The chemical problem at this site is that its hydrophobic side chains sit among arginines and acidic residues, so a binder has to cover greasy patches while accommodating the charges beside them. The target is a transcriptional regulator, an effector binding domain protein. Every structure and binding outcome here is a computed prediction, with no measurement behind it.

Target sequence: MRGKLRKHDQAQFAQSGGTGEELMTLKPPTLLDYDRRIARVLEWLAANPDREPSLEALAEVAAFSPCHFHRIYRALTGETPAATLARMRLQRAAAELLRTEQPMERVARQAGYGSVAAFTRAFRAAHGVPPASYRRQGGISRLRPTTATEMTMFDVTLSDMPPLRLAVTRHTGPYMEIGRAFERMEPWGKARGLLGPETRFFGLYYDDPHSVPAAQLRADAGFTLASDATVEGEDPRLLELPATQTASIVFKGPYAELEQAYDWLYRQWLPQSGREPAALPAMEEYLNDCRALPPSEWLTRIIVPLKEAA

The starting design is a 74-residue minibinder: MTIDEFIEEFSEANRGYFEMLRRSEAFRRMSYIGKRRELLRLLIDLYHADGEAAAGLDFFDLYRRVLRRYADLL

The two are predicted to dock like this:
Amino acid sequence: MRGKLRKHDQAQFAQSGGTGEELMTLKPPTLLDYDRRIARVLEWLAANPDREPSLEALAEVAAFSPCHFHRIYRALTGETPAATLARMRLQRAAAELLRTEQPMERVARQAGYGSVAAFTRAFRAAHGVPPASYRRQGGISRLRPTTATEMTMFDVTLSDMPPLRLAVTRHTGPYMEIGRAFERMEPWGKARGLLGPETRFFGLYYDDPHSVPAAQLRADAGFTLASDATVEGEDPRLLELPATQTASIVFKGPYAELEQAYDWLYRQWLPQSGREPAALPAMEEYLNDCRALPPSEWLTRIIVPLKEAA
Amino acid sequence: MTIDEFIEEFSEANRGYFEMLRRSEAFRRMSYIGKRRELLRLLIDLYHADGEAAAGLDFFDLYRRVLRRYADLL
């Protein structure tokens, strides 16, 4: 192990509150509101079958923060928006196969595939049979029950996070490689007398790695500043975060396993909490030195900023 | 098409699958959110497979009706 860096790994997985406006039902109010907002995305995708929607566009349709939209979407639908779109195109192709006698080449092209071979592979993966067999058989009912997933329950802490002043550098690229940014920040901070016993280290993650090409993923890596410290320049730069309420989980284990805590938080806790994420990124605080400890002992605080309670 | 026609199509398309789910111990032990995701996935599939025929229907209303229709699964 390279050892000197805390890595963010599965926390960025696209894997993956409430307002006062939800309809009154027998269901928790937050969940109904989330359902309504996700339904708007699904309607938009249906109305725009040939578009390649951006994350920001879909988050705007749902009126969720772009930083959290993908995790909420995945929590409620079980997949990414990109996966929904791909499956949507294959479902339309399945209907076309049953409704018409169009050549397979045309069906594949209309589904957005460059070849019958590529279409056949994707169709089989989604429907369990090749498209020619599907047409011949008149379709197949999908009979795949979902096995219940045992989720590790986590303790969520609600707290008031004070304003934070951070020195950060932008990391663009695979989140697994964010350690390179921390490798630059540590000597930079030491040379300027900015590191001390109270220094806390943070990763801020702006994008969903399942929806954004790995080379374009954005994160900030850095550390807290004393109240009077300044950072001049554009990189590293000063990043000021407002005081906000947060939900947090302390996860013990390898960075590769952070995903299960994120999944549980967004899938189980958040929709039942009466809360909604603020327009601030999810954050990770690295609580101990991964270079000095085996991966089983690493401690990471996952932090989700929250809007004020309604 | 009407919302009632769509819901009937949805019910017919998934009849065997829902009968299997009612007997599935694995499904019974799923969380409420997980069970809803299964219904939502099937609804998404049909809504998009129907294309323009379903495009005028309010998806949120469809979803609420599906949840009520299959409350025994949840």

Each step mutates the binder and is judged against the running best, initially this design.

The first step is R41E, in helix 3, where the arginine lies against target R87 and near target R142. With R41E in place, the binder is predicted to bind far more loosely. No reliable pose emerges, so contacts cannot explain why an acid fares so poorly beside these arginines.

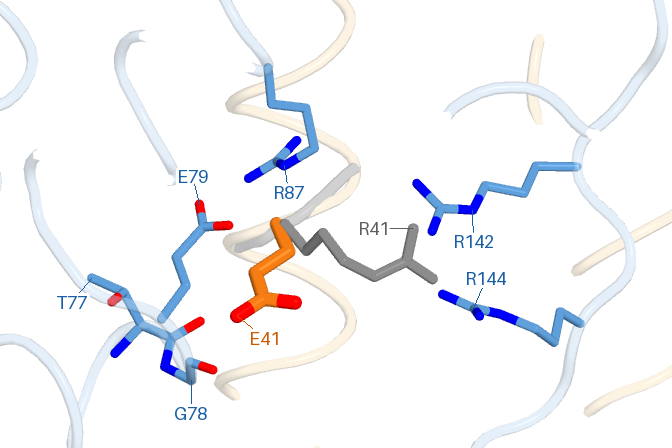
R41E laid onto the earlier pose near target R87 and R142, with the old side chain gray, the new one orange and target residues blue. Dashes in these pictures mark polar contacts in a single prediction; the description keeps to bonds found in a majority of the models.

Next is R64Q, in helix 4, where the arginine only grazes target L32. The predicted affinity is an improvement over the running best. The pose shifts and Q64 hydrogen bonds to target D35, which plausibly accounts for the gain. R64Q is carried forward.

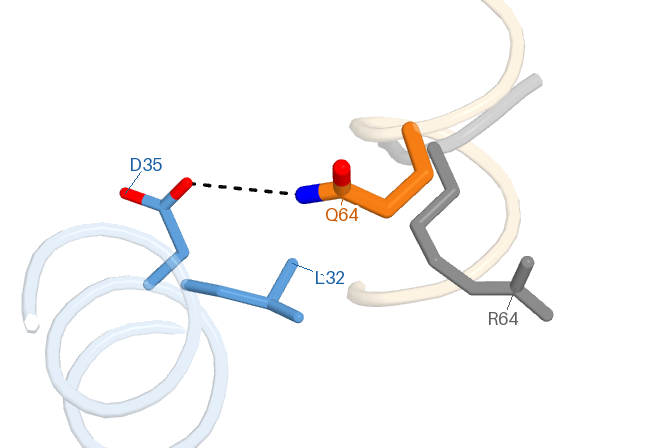
R64Q with target L32 and D35.

Y63K replaces the neighboring tyrosine, which rests on target D35. For this variant, computed affinity declines. K63 still contacts D35 and adds a salt bridge to it, while binder M30 picks up target T147. The charge pair apparently cannot replace the ring's broad packing surface.

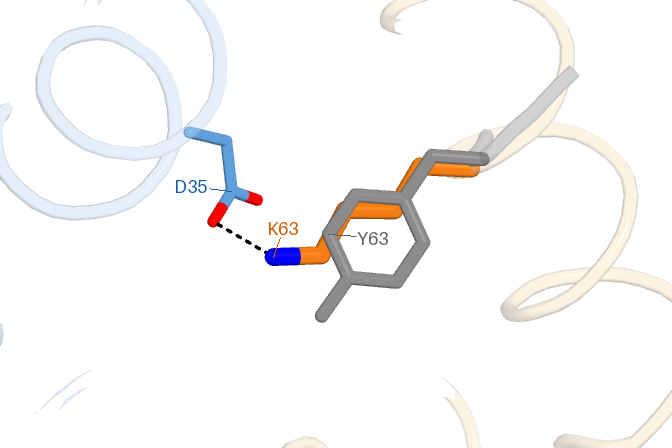
Y63K with target D35.

A26N alters a helix 2 position with no lasting target contact. If the binder takes on A26N, its engagement is expected to stay about the same. N26 finds no steady partner either, and the running best keeps alanine.

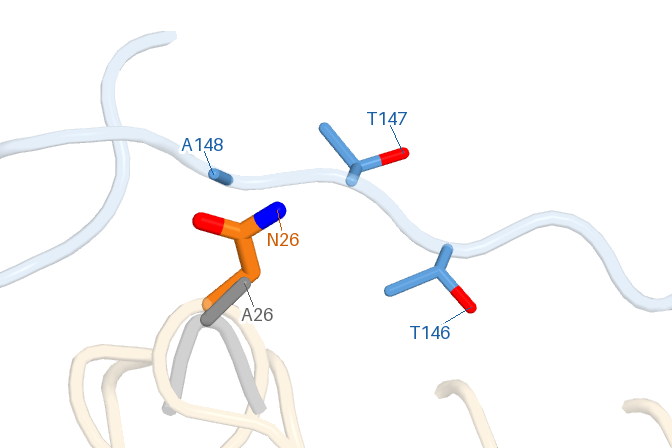
A26N with target T146, T147 and A148.

I33S removes a helix 3 isoleucine that sits against target L31 and R267. Once it is made, the modelled binding is looser. S33 hydrogen bonds to target Q268, binder M30 reaches target A148, and binder R37 bonds to the backbone of target A75. These additions seem not to repay the lost hydrophobic packing.

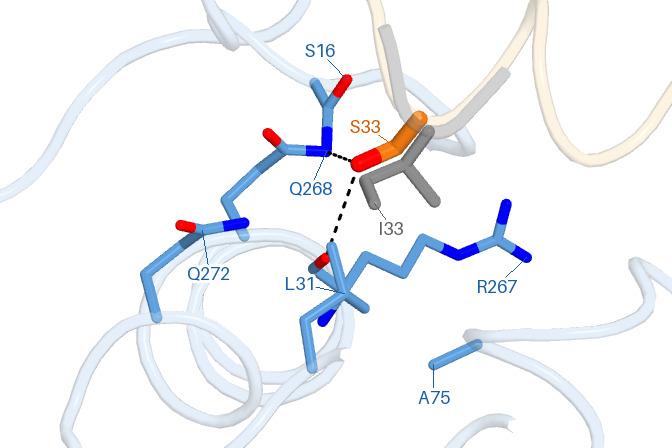
I33S with target L31, R267 and Q268.

F60A trims a helix 4 phenylalanine that lies across target L32, D35 and R36. The prediction is a steep decline from the running best. The variant cannot be placed with confidence, perhaps because a methyl group leaves that surface uncovered.

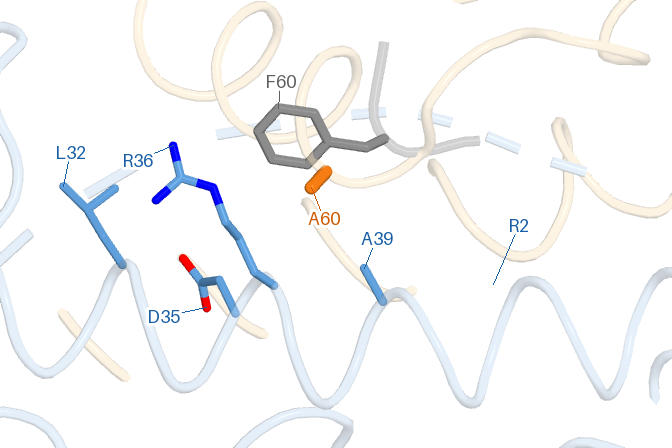
F60A with target L32, D35, R36 and A39.

E38D shortens a helix 3 glutamate that just brushes target R144. For this variant, predicted affinity drops. D38 contacts and hydrogen bonds to target T146, and binder F60 gains target A39, but binder Q64 loses its hydrogen bond to target D35. That distant loss may outweigh the local gain.

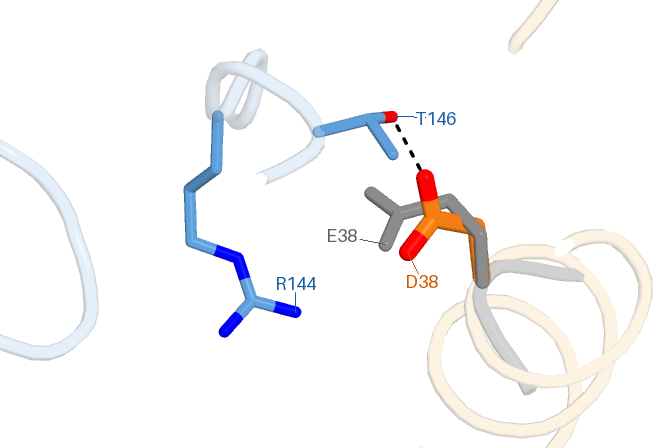
E38D with target R144 and T146.

Y17E+I44L changes a helix 1 tyrosine resting on target R144 and a helix 3 isoleucine touching target L42. With both mutations, engagement is expected to be severely impaired. E17 now lies against target L143, and L44 keeps target L42. Binder M30, E38 and F60 gain target A148, T146 and A39, respectively. Either losing the ring or reshaping position 44 could be responsible, and this step cannot separate them.

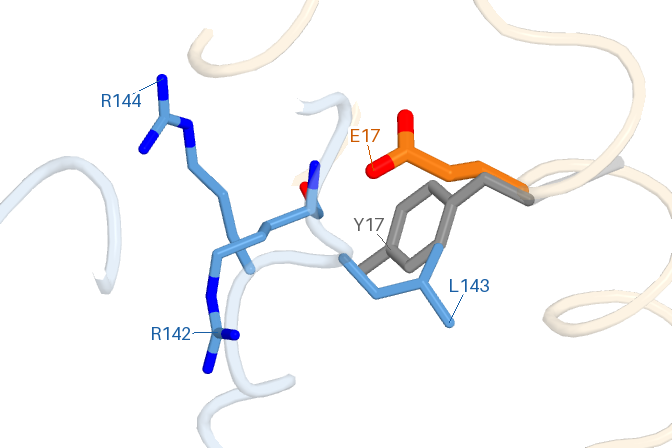
Y17E near target R142, L143 and R144, with the old binder laid onto the new pose.

F60L returns to the ring covering target L32, D35 and R36. With leucine there, the binder is predicted to hold far more loosely. L60 retains D35 and R36 but loses L32, while binder M30 gains target A148. Hydrophobicity alone appears insufficient at this position.

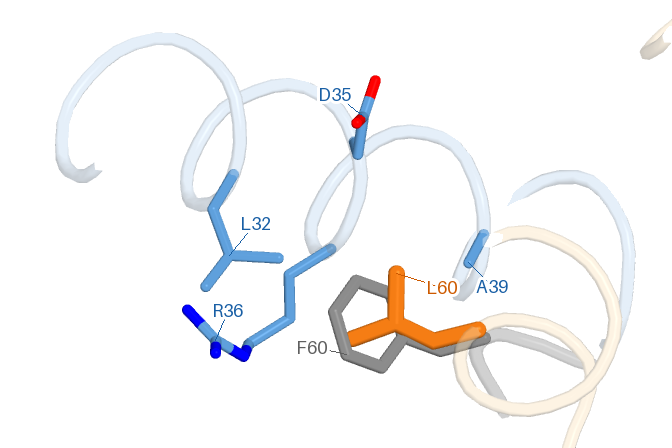
F60L with target L32, D35, R36 and A39.

F60R puts a long, positive side chain in place of the same ring over target L32, D35 and R36. Computed affinity falls far below the running best. There is no dependable pose to inspect, but arginine presumably cannot reproduce the phenyl ring's fit, even with an acid nearby.

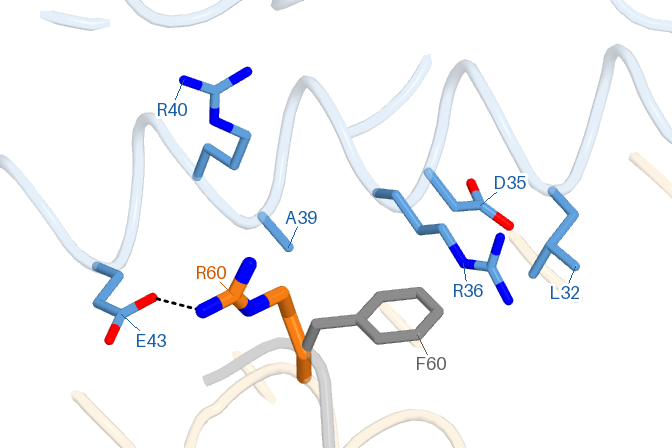
F60R with target L32, D35, R36 and E43.

L40F+D45K alters two helix 3 residues: L40 contacts target T77, while D45 forms a salt bridge with target R87 and touches target Q91. For this pair, modelled affinity declines. The pose shifts, F40 settles against target I38 and L42, K45 only skims Q91, and binder Q64 loses its bond to target D35. Breaking the salt bridge is a reasonable suspect, although the bulkier F40 could also contribute.

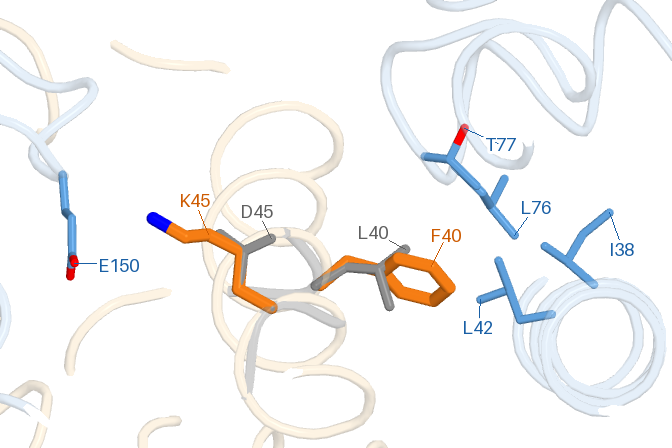
The L40F+D45K variant near target I38, L42 and T77, with the old binder laid onto the new pose.

Y63D puts an acid where the tyrosine meets target D35. If the binder takes this on, its engagement is predicted to suffer badly. No trustworthy pose results. Since lysine also fares worse here, ring loss probably costs something in both variants, with repulsion from D35 adding to the penalty for aspartate.

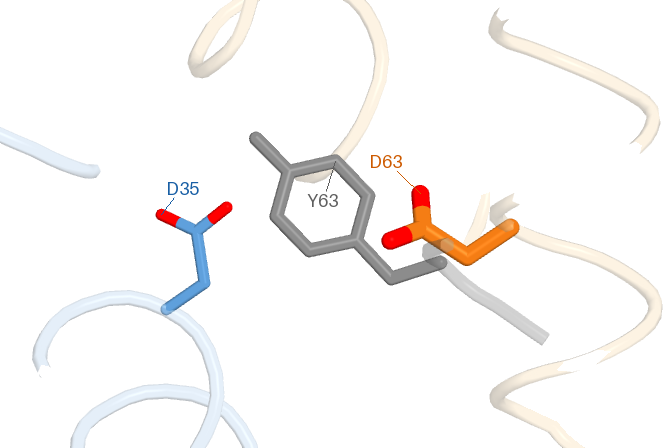
Y63D with target D35.

D50A+D58S removes two acids: D50, in helix 3, has no persistent target contact, and D58, in a loop, sits close to target E43. Once both are replaced, the binder is predicted to bind more tightly. A50 still has no steady partner, and S58 makes only glancing contact with E43. Relief of charge repulsion is a plausible reason, though neither mutation is tested alone. Both join R64Q in the running best.

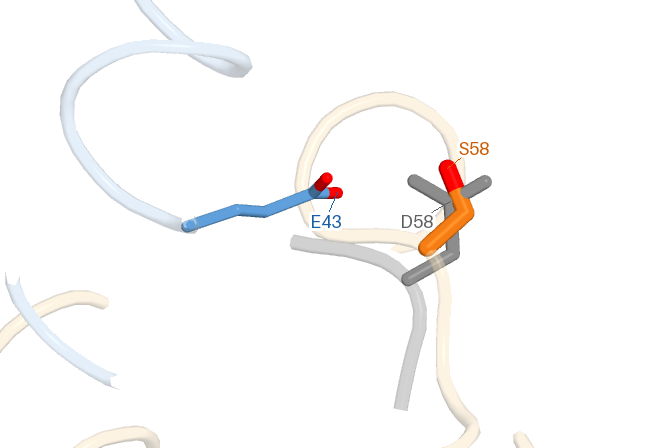
D58S with target E43.

F60M places a flexible hydrophobic side chain where the ring meets target L32, D35 and R36. For this variant, computed affinity declines sharply. M60 keeps those partners and adds target A39, while the pose shifts and binder R41 moves away from the like charge of target R87. These contacts do not explain the drop, but the substitutions at position 60 together suggest a need for a rigid aromatic shape.

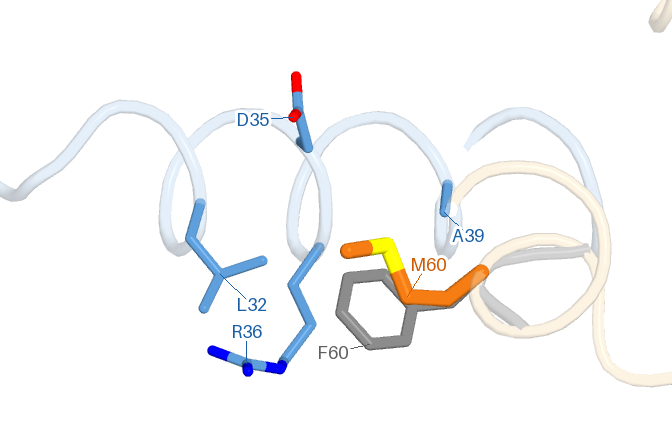
F60M near target L32, D35, R36 and A39, with the old binder laid onto the new pose.

H48A trims a helix 3 histidine that lies against target A46 and M88. For this variant, predicted affinity improves greatly. A48 keeps only M88, so the contacts offer no direct explanation. Histidine may be too bulky or polar for this hydrophobic spot, and alanine also favors helix formation. H48A is kept.

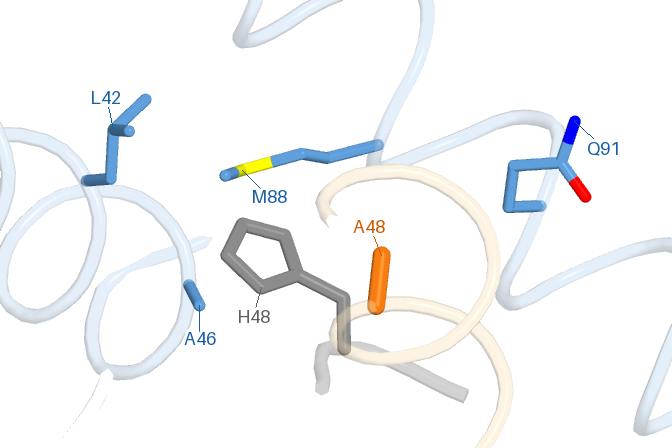
H48A with target L42, A46, M88 and Q91.

The overall best is R64Q+D50A+D58S+H48A, which has a confidently modelled interface and is predicted to bind far better than the start.

Final sequence: MTIDEFIEEFSEANRGYFEMLRRSEAFRRMSYIGKRRELLRLLIDLYAAAGEAAAGLSFFDLYQRVLRRYADLL

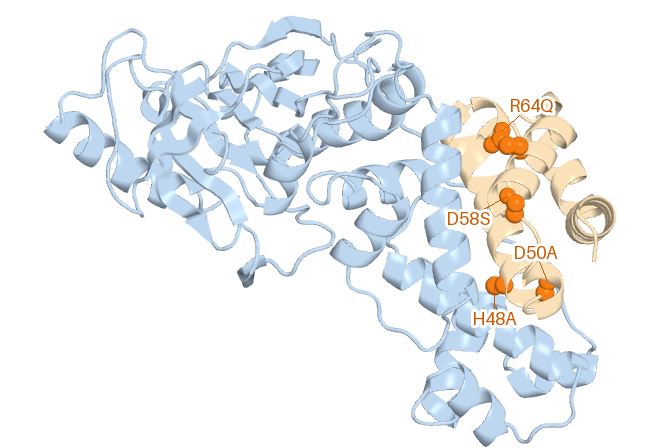
The whole final complex, with the target pale blue, the binder pale orange and side chains that differ from the start as orange spheres.

For this target, the predictions favor an interface carried by binder helices 3 and 4. Helix 4 does best with phenylalanine at 60 over target L32, D35 and R36, tyrosine at 63 against D35, and glutamine at 64 hydrogen bonding to that same acid. Helix 3 prefers hydrophobic isoleucine at 33, arginine over glutamate at 41, and a small alanine at 48. On the weaker evidence of paired mutations, keep binder Y17, L40, I44 and the salt-bridging D45, and leave positions 50 and 58 neutral. Avoid trading aromatic or hydrophobic packing for an extra polar contact, and avoid reversing a charge merely because a like charge sits nearby.